# Nanobody variants against a Streptomyces bacteriocin

The target is a lactococcin 972 family bacteriocin from Streptomyces, and the sequence used may be one domain of it.

Target sequence: MKRSFLRLALAFTAVLGLMGLGSVGTASAAGTAVATTQYFSGFGTGSSVWTAESSAYNDAYTKASFAGYARYTCRQSGIPYTRQISPYMYWSNVTVSCTKWT

Starting nanobody: DVQLVESGGGLVQPGGSLRLSCAASGFTSSNFVLGWFRQAPGKEREFIGAIFWNNGFAYYADSEQGRFTISRDNSKNTLYLQMNSLRPEDTAVYYCAKENPLSITLYKPDSYAYWGQGTLVTVSS

Folding the sequences together gives this model.
Amino acid sequence: MKRSFLRLALAFTAVLGLMGLGSVGTASAAGTAVATTQYFSGFGTGSSVWTAESSAYNDAYTKASFAGYARYTCRQSGIPYTRQISPYMYWSNVTVSCTKWT
Amino acid sequence: DVQLVESGGGLVQPGGSLRLSCAASGFTSSNFVLGWFRQAPGKEREFIGAIFWNNGFAYYADSEQGRFTISRDNSKNTLYLQMNSLRPEDTAVYYCAKENPLSITLYKPDSYAYWGQGTLVTVSS
Repeated sequence: MKRSFLRLALAFTAVLGLMGLGSVGTASAAGTAVATTQYFSGFGTGSSVWTAESSAYNDAYTKASFAGYARYTCRQSGIPYTRQISPYMYWSNVTVSCTKWT
Repeated sequence: DVQLVESGGGLVQPGGSLRLSCAASGFTSSNFVLGWFRQAPGKEREFIGAIFWNNGFAYYADSEQGRFTISRDNSKNTLYLQMNSLRPEDTAVYYCAKENPLSITLYKPDSYAYWGQGTLVTVSS
């Protein structure tokens, strides 16, 4: 039955061929785990580049956590946007990419 | 291409208030800074403050005394300068400007690459 459905899916493969035949082997499409990746921006200030960027990454991880993405699934994405806004203060905007399974 | 157009300047009495606008266009991202500067007759261009467009975070020159507020309306692509308790020494041409993306230090005129034409504010009886 799965093979017949799979062949039928391959008949309109332009749509369903993605379901990947080396797939996890059990379950219908409804049981297939799906990885969702989302980007989060964080903002921070500090007396140094390092402090401002660290604060900005913590903000991004906090936003990701509220959206249901565990911190260990996140990685830094792109180059930090960091600027000196006064003789004594830096400001940073950063991005992280986080993944969860649903 | 970036375009910046100031408006809202004019004659105002001492102690009065005025709101300047800067219509901004030509953005390719939200990761940039817009700033306000002014130039009084015979003086150098002076930094007032700036705003990070992405989240609306504003910061001000150390000499600023809390009479001015910078804000933006992302839906209208417009930067604002609210000026209160105006004094004759606030008389100047007011400019909005956009950061030079290659500059790191954003509280000096040399760090800004795009400038509007300016709007004149006169504070006098």

The site lies mostly on β-strands. One runs from target Tyr81 to Ser86 and leads into a loop at Pro87, with target Tyr90, Trp91, Asn93, Phe43 and Thr45 on nearby strands. The nanobody meets this surface with its binding loops, CDR1, CDR2 and CDR3. Residues are numbered sequentially along each chain, without an antibody numbering scheme. Every structure here is predicted, and binding outcomes are inferred from those models rather than measured.

## The CDR2 aromatics

Trial 1 makes the edit Y59W in the starting design, and computed binding holds steady. Binder Tyr59 rests against target Ile85. Tryptophan keeps that contact, hydrogen bonds to the Ile85 backbone and reaches target Trp91. These additions bring no evident advantage, so the starting sequence remains the working design, the one each edit is made in and compared with.

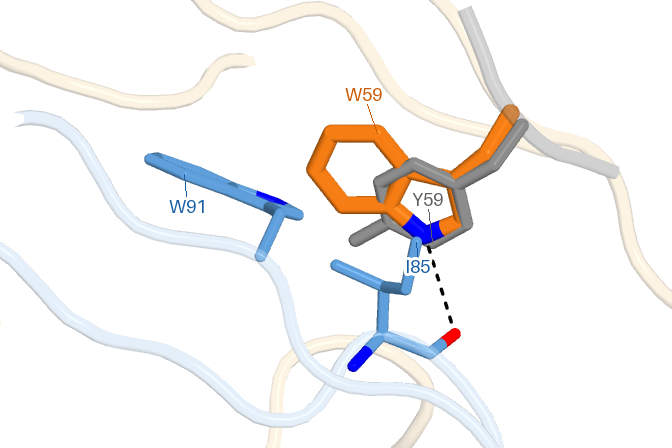
Y59W is shown with the old side chain in gray, the new one in orange, and target Ile85 and Trp91 in blue. Dashes in these pictures mark polar contacts in a single prediction; only those that persist from model to model count as bonds in the text.

Trial 2, F52W, leaves predicted binding about the same. Binder Phe52 lies against target Tyr81, Trp91 and Asn93, and the larger indole extends to target Phe43 as well. Binder Tyr59 also picks up target Ser86 and Met89. There seems to be room for a bigger ring but little reward for it, and Phe52 stays.

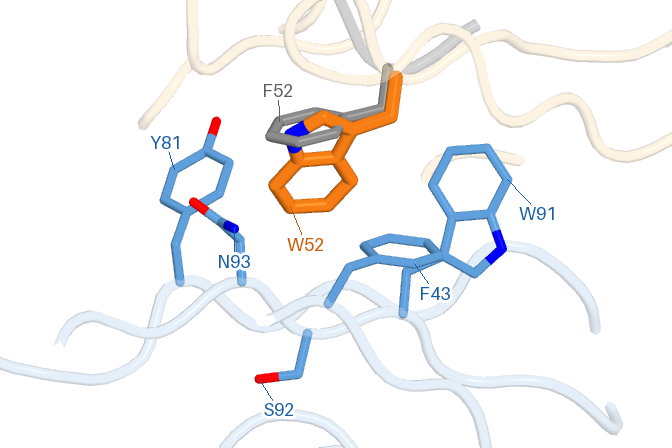
F52W is shown among target Phe43, Tyr81, Trp91 and Asn93.

## CDR3 along the Tyr81 to Ser86 strand

With E99V in trial 3, computed binding goes down sharply. Binder Glu99 touches and hydrogen bonds to target Tyr81 and forms a salt bridge with target Arg83. Valine is short and nonpolar, so it can supply neither polar interaction. That loss is a plausible cause, although the variant cannot be placed reliably on the target and its contacts are unknown.

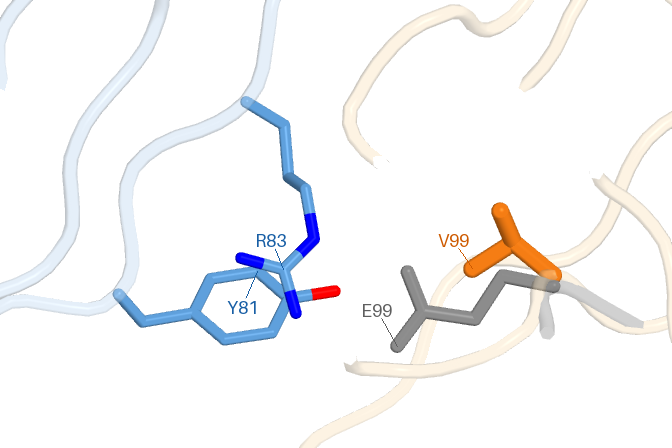
E99V is laid onto the earlier design's pose, beside target Tyr81 and Arg83.

Trial 4 tries E99F, which is predicted to bind more weakly. The nanobody adopts a different pose, in which Phe99 meets target Trp91 instead of Tyr81 and Arg83. An aromatic contact apparently does not make up for the glutamate's charge and hydrogen bonding.

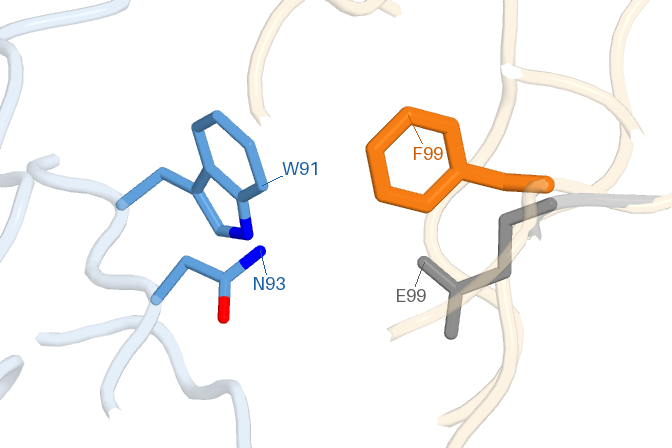
E99F is shown near target Trp91 and Asn93, with the old binder laid onto the new pose.

In trial 5, L106W makes little difference to computed binding. Binder Leu106 leans on target Arg83 and shares a backbone hydrogen bond with target Gln84. Tryptophan preserves both, adds a hydrogen bond to target Tyr81 and touches target Ile85 and Trp91, while binder Asn31 loses contact with Tyr81. Wider contact alone does not improve the prediction, and Leu106 is retained.

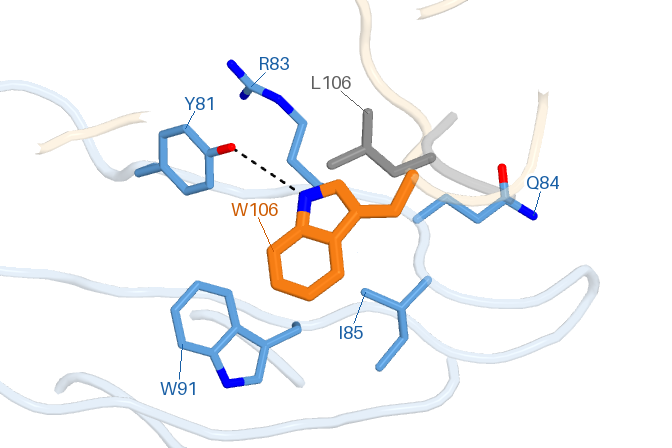
L106W is shown with target Tyr81, Arg83, Gln84, Ile85 and Trp91.

Trial 6 introduces E99Y, and computed binding goes down. Tyrosine has a hydroxyl for hydrogen bonding, but it is bulky and has no negative charge to pair with target Arg83. The modelled placement is too uncertain to read contacts from. Valine, phenylalanine and tyrosine all fall short of glutamate, which suggests that the carboxylate matters in this design.

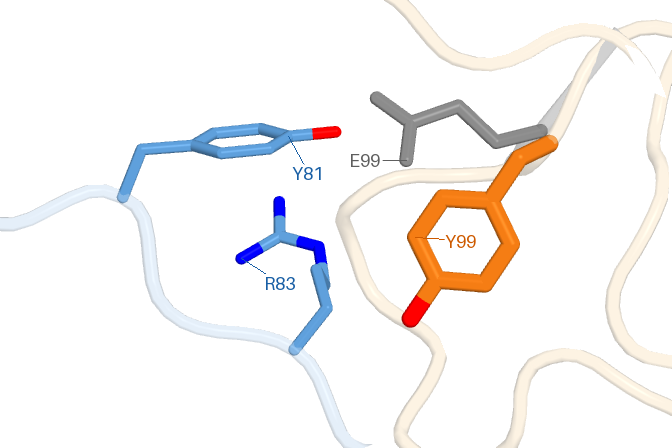
E99Y is overlaid on the earlier design's pose, with target Tyr81 and Arg83.

Trial 7 introduces I104F, and the variant is predicted to bind far more tightly. Binder Ile104 contacts target Arg83 and forms a backbone hydrogen bond with target Gln84. Phenylalanine keeps both and spreads over target Thr82, Gln84 and Tyr90. The broad, flat ring probably covers surface that the branched isoleucine leaves exposed, without disturbing the backbone pairing. I104F enters the working design.

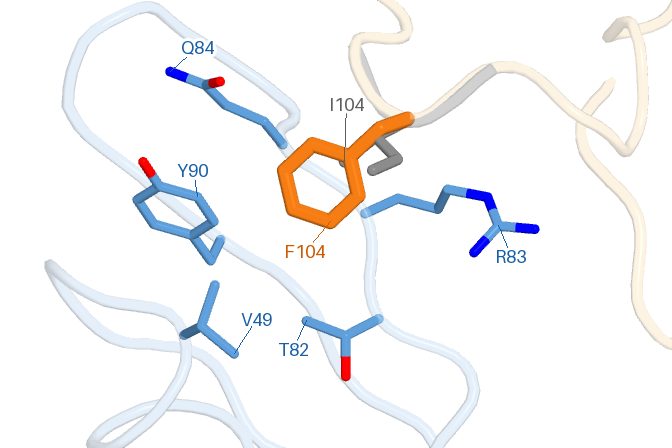
I104F is shown with target Val49, Thr82, Arg83, Gln84 and Tyr90.

The edit in trial 8 is Y107W, which lowers computed binding. Binder Tyr107 lies along target Gln84, Ile85, Ser86 and Pro87, where the strand becomes a loop. Tryptophan touches the same residues, so the contacts do not explain the drop. Its larger ring may fit the contour less well.

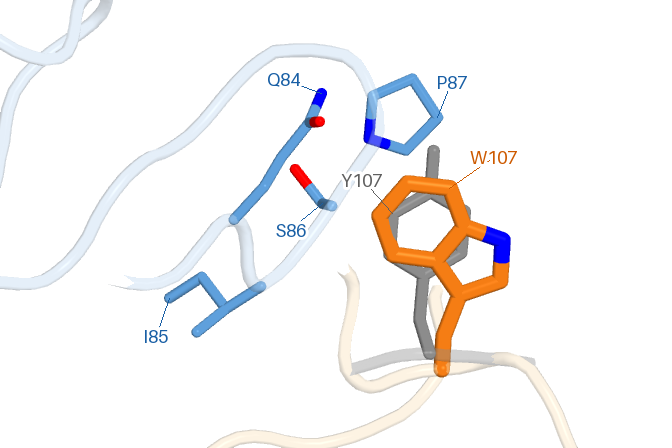
Y107W is shown beside target Gln84, Ile85, Ser86 and Pro87.

## CDR2 around target Ile85 and Trp91

Trial 9, Y59V, is predicted to bind far more weakly. Valine keeps the tyrosine's contact with target Ile85 and adds target Trp91, but its neighbours rearrange. Binder Asn31 loses target Tyr81 and its hydrogen bond to target Asn93, and binder Phe52 trades Ile85 for Asn93. The small side chain may alter how CDR1 and CDR2 sit on the sheet.

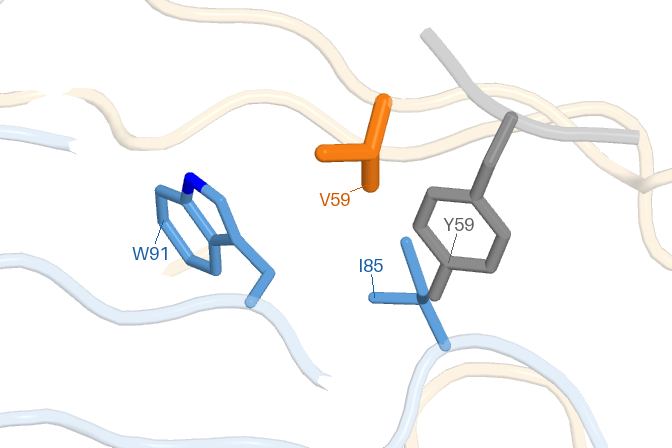
Y59V is shown next to target Ile85 and Trp91.

With Y59L in trial 10, computed binding again falls steeply. Leucine also reaches target Ile85 and Trp91, but the pose shifts, binder Asn31 suffers the same losses, and binder Phe52 leaves Ile85. Since tryptophan is tolerated in the starting design, position 59 seems to need a large aromatic ring, with hydrophobicity alone being insufficient.

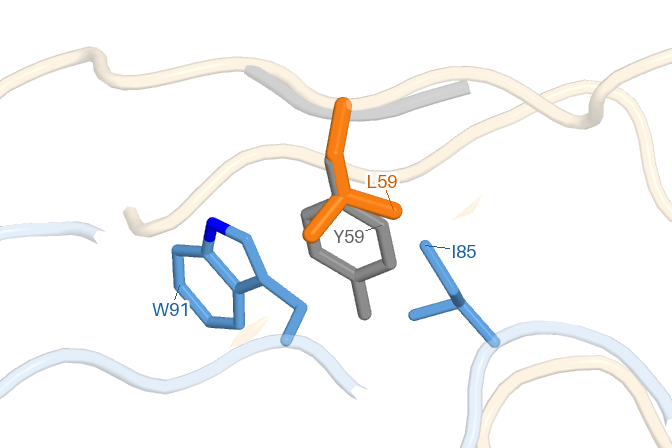
Y59L is shown with target Ile85 and Trp91, the old binder laid onto the new pose.

Trial 11 makes the edit F52R, and computed binding goes down. In the working design, binder Phe52 nestles among target Tyr81, Arg83, Ile85 and Trp91. In a shifted pose, arginine retains only Tyr81 from that group and hydrogen bonds to target Asn93. A flexible, positive side chain is probably a poor match for a largely nonpolar patch bordered by another arginine.

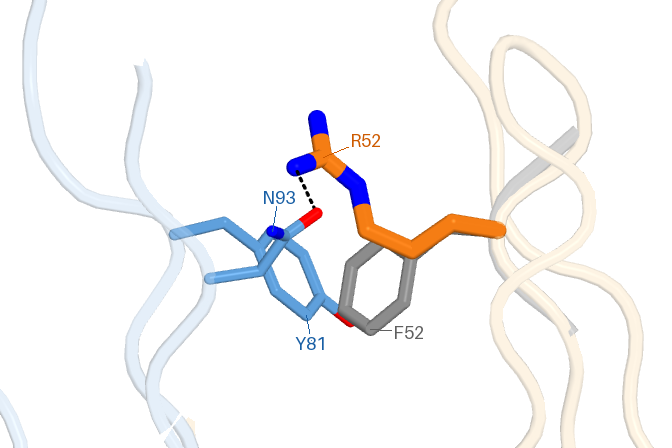
F52R is shown near target Tyr81 and Asn93, with the old binder overlaid on the new pose.

In trial 12, F57D leaves the binding prediction essentially level. Binder Phe57 contacts target Thr45 and Trp91, whereas aspartate touches target Phe43. Binder Val33 gains Trp91 and binder Phe52 gains Phe43, which may offset the missing ring. Position 57 appears to tolerate a large change in chemistry, but the edit is not carried forward.

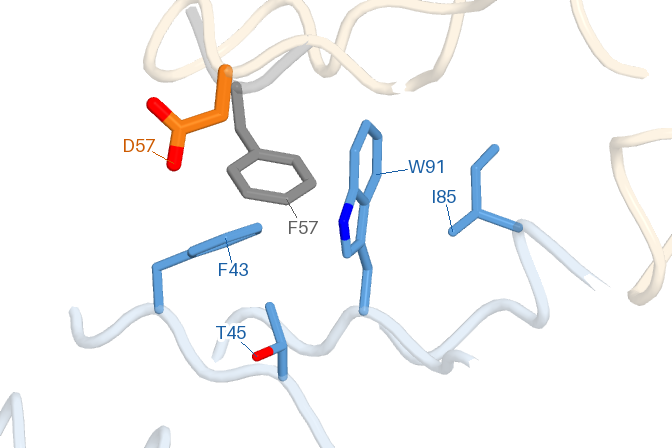
F57D is shown with target Phe43, Thr45, Ile85 and Trp91.

## CDR3 side chains and backbone

Trial 13 tries Y107L, and predicted binding becomes much weaker. Leucine still touches target Ile85 and Ser86 but lacks the tyrosine's contacts with Gln84 and Pro87 at either end of that stretch. With tryptophan also faring worse, tyrosine seems to offer both the reach and the shape for this spot.

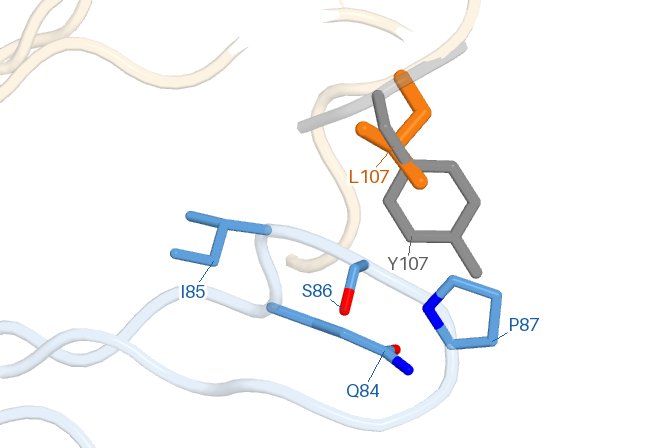
Y107L is shown along target Gln84, Ile85, Ser86 and Pro87.

After P101S in trial 14, computed binding is about unchanged. Binder Pro101 hydrogen bonds to target Arg83 through its backbone, and serine does the same. Some CDR1 and CDR2 contacts reshuffle, but the main-chain interaction apparently does not depend on the proline ring. The working design keeps Pro101.

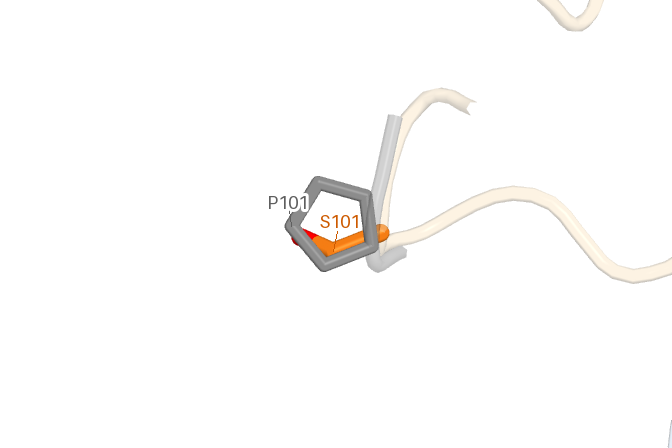
P101S is shown with no target residue close enough to be drawn.

## CDR1 and CDR2 near target Asn93

Trial 15 makes the CDR1 edit N31E, and computed binding goes up. Like asparagine, glutamate touches target Tyr81 and hydrogen bonds to target Asn93. Elsewhere, binder Asn54 loses contact with target Phe43. These contacts do not account for the gain, though the extra length or the charge could improve the hydrogen bond. N31E joins I104F in the working design.

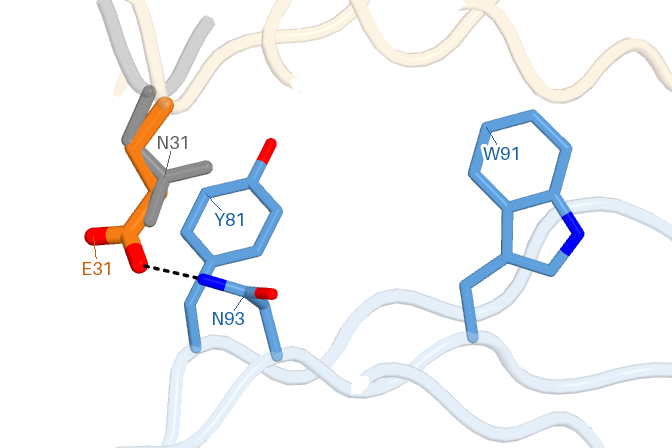
N31E is shown with target Tyr81, Trp91 and Asn93.

The variant in trial 16, F52L, is predicted to bind more weakly. Binder Phe52 now contacts target Phe43, Tyr81, Trp91 and Asn93, and leucine reaches all of them, so the partners alone give no reason for the loss. A ring may stack better among these aromatics, an inference consistent with tryptophan being tolerated and arginine being disfavored.

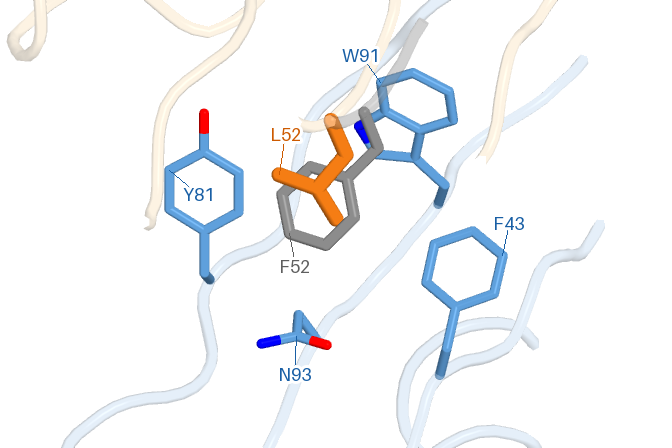
F52L is shown among target Phe43, Tyr81, Trp91 and Asn93.

Trial 17 makes the CDR2 edit N54I, which is predicted to bind more tightly. In the working design, binder Asn54 only grazes target Asn93. Isoleucine settles against target Phe43 and Trp91. The gain probably comes from replacing an underused polar group with a hydrocarbon side chain beside these rings. N54I is carried forward.

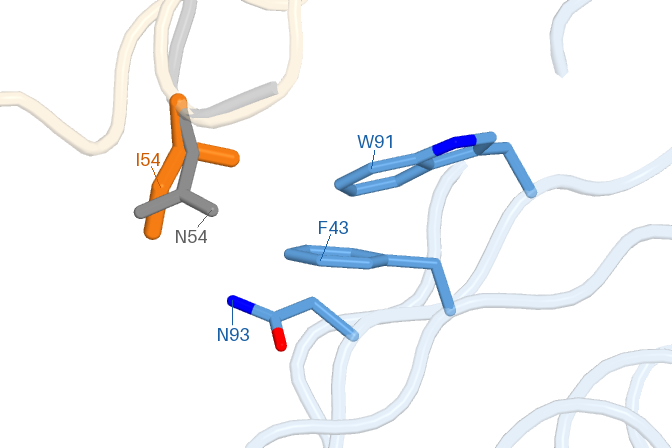
N54I is shown beside target Phe43, Trp91 and Asn93.

## The whole interface

The highest-ranked design carries N31E, N54I and I104F. It is predicted to bind far more tightly than the start, and its interface is modelled with confidence.

Final sequence: DVQLVESGGGLVQPGGSLRLSCAASGFTSSEFVLGWFRQAPGKEREFIGAIFWINGFAYYADSEQGRFTISRDNSKNTLYLQMNSLRPEDTAVYYCAKENPLSFTLYKPDSYAYWGQGTLVTVSS

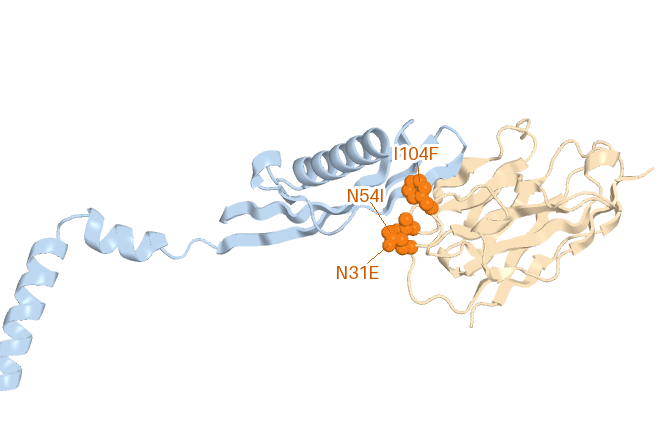
The final complex is shown with the target in pale blue, the binder in pale orange, and the side chains that differ from the start as orange spheres.

## What this target wants from a binder

The predictions favor a CDR3 that follows the target strand. Binder positions 101 and 103 hydrogen bond to target Arg83 through their backbones, and positions 104 and 106 pair with the backbone of target Gln84. On that frame, they favor phenylalanine at binder position 104, reaching target Thr82 and Tyr90, and tyrosine at 107, spanning target Gln84 to Pro87.

Across the patch formed by target Phe43, Tyr81, Ile85 and Trp91, the models prefer aromatic rings at binder positions 52 and 59, isoleucine over asparagine at 54, and glutamate over asparagine at 31. Binder Glu99 ranks above every replacement tried in the starting design, although it is not among the final model's contacts.

The edits to avoid, by these predictions, are valine or an aromatic at binder position 99, valine or leucine at 59, arginine or leucine at 52, and leucine or tryptophan at 107. Tryptophan at 52, 59 or 106, aspartate at 57 and serine at 101 are each tolerated where tried, but none raises computed binding.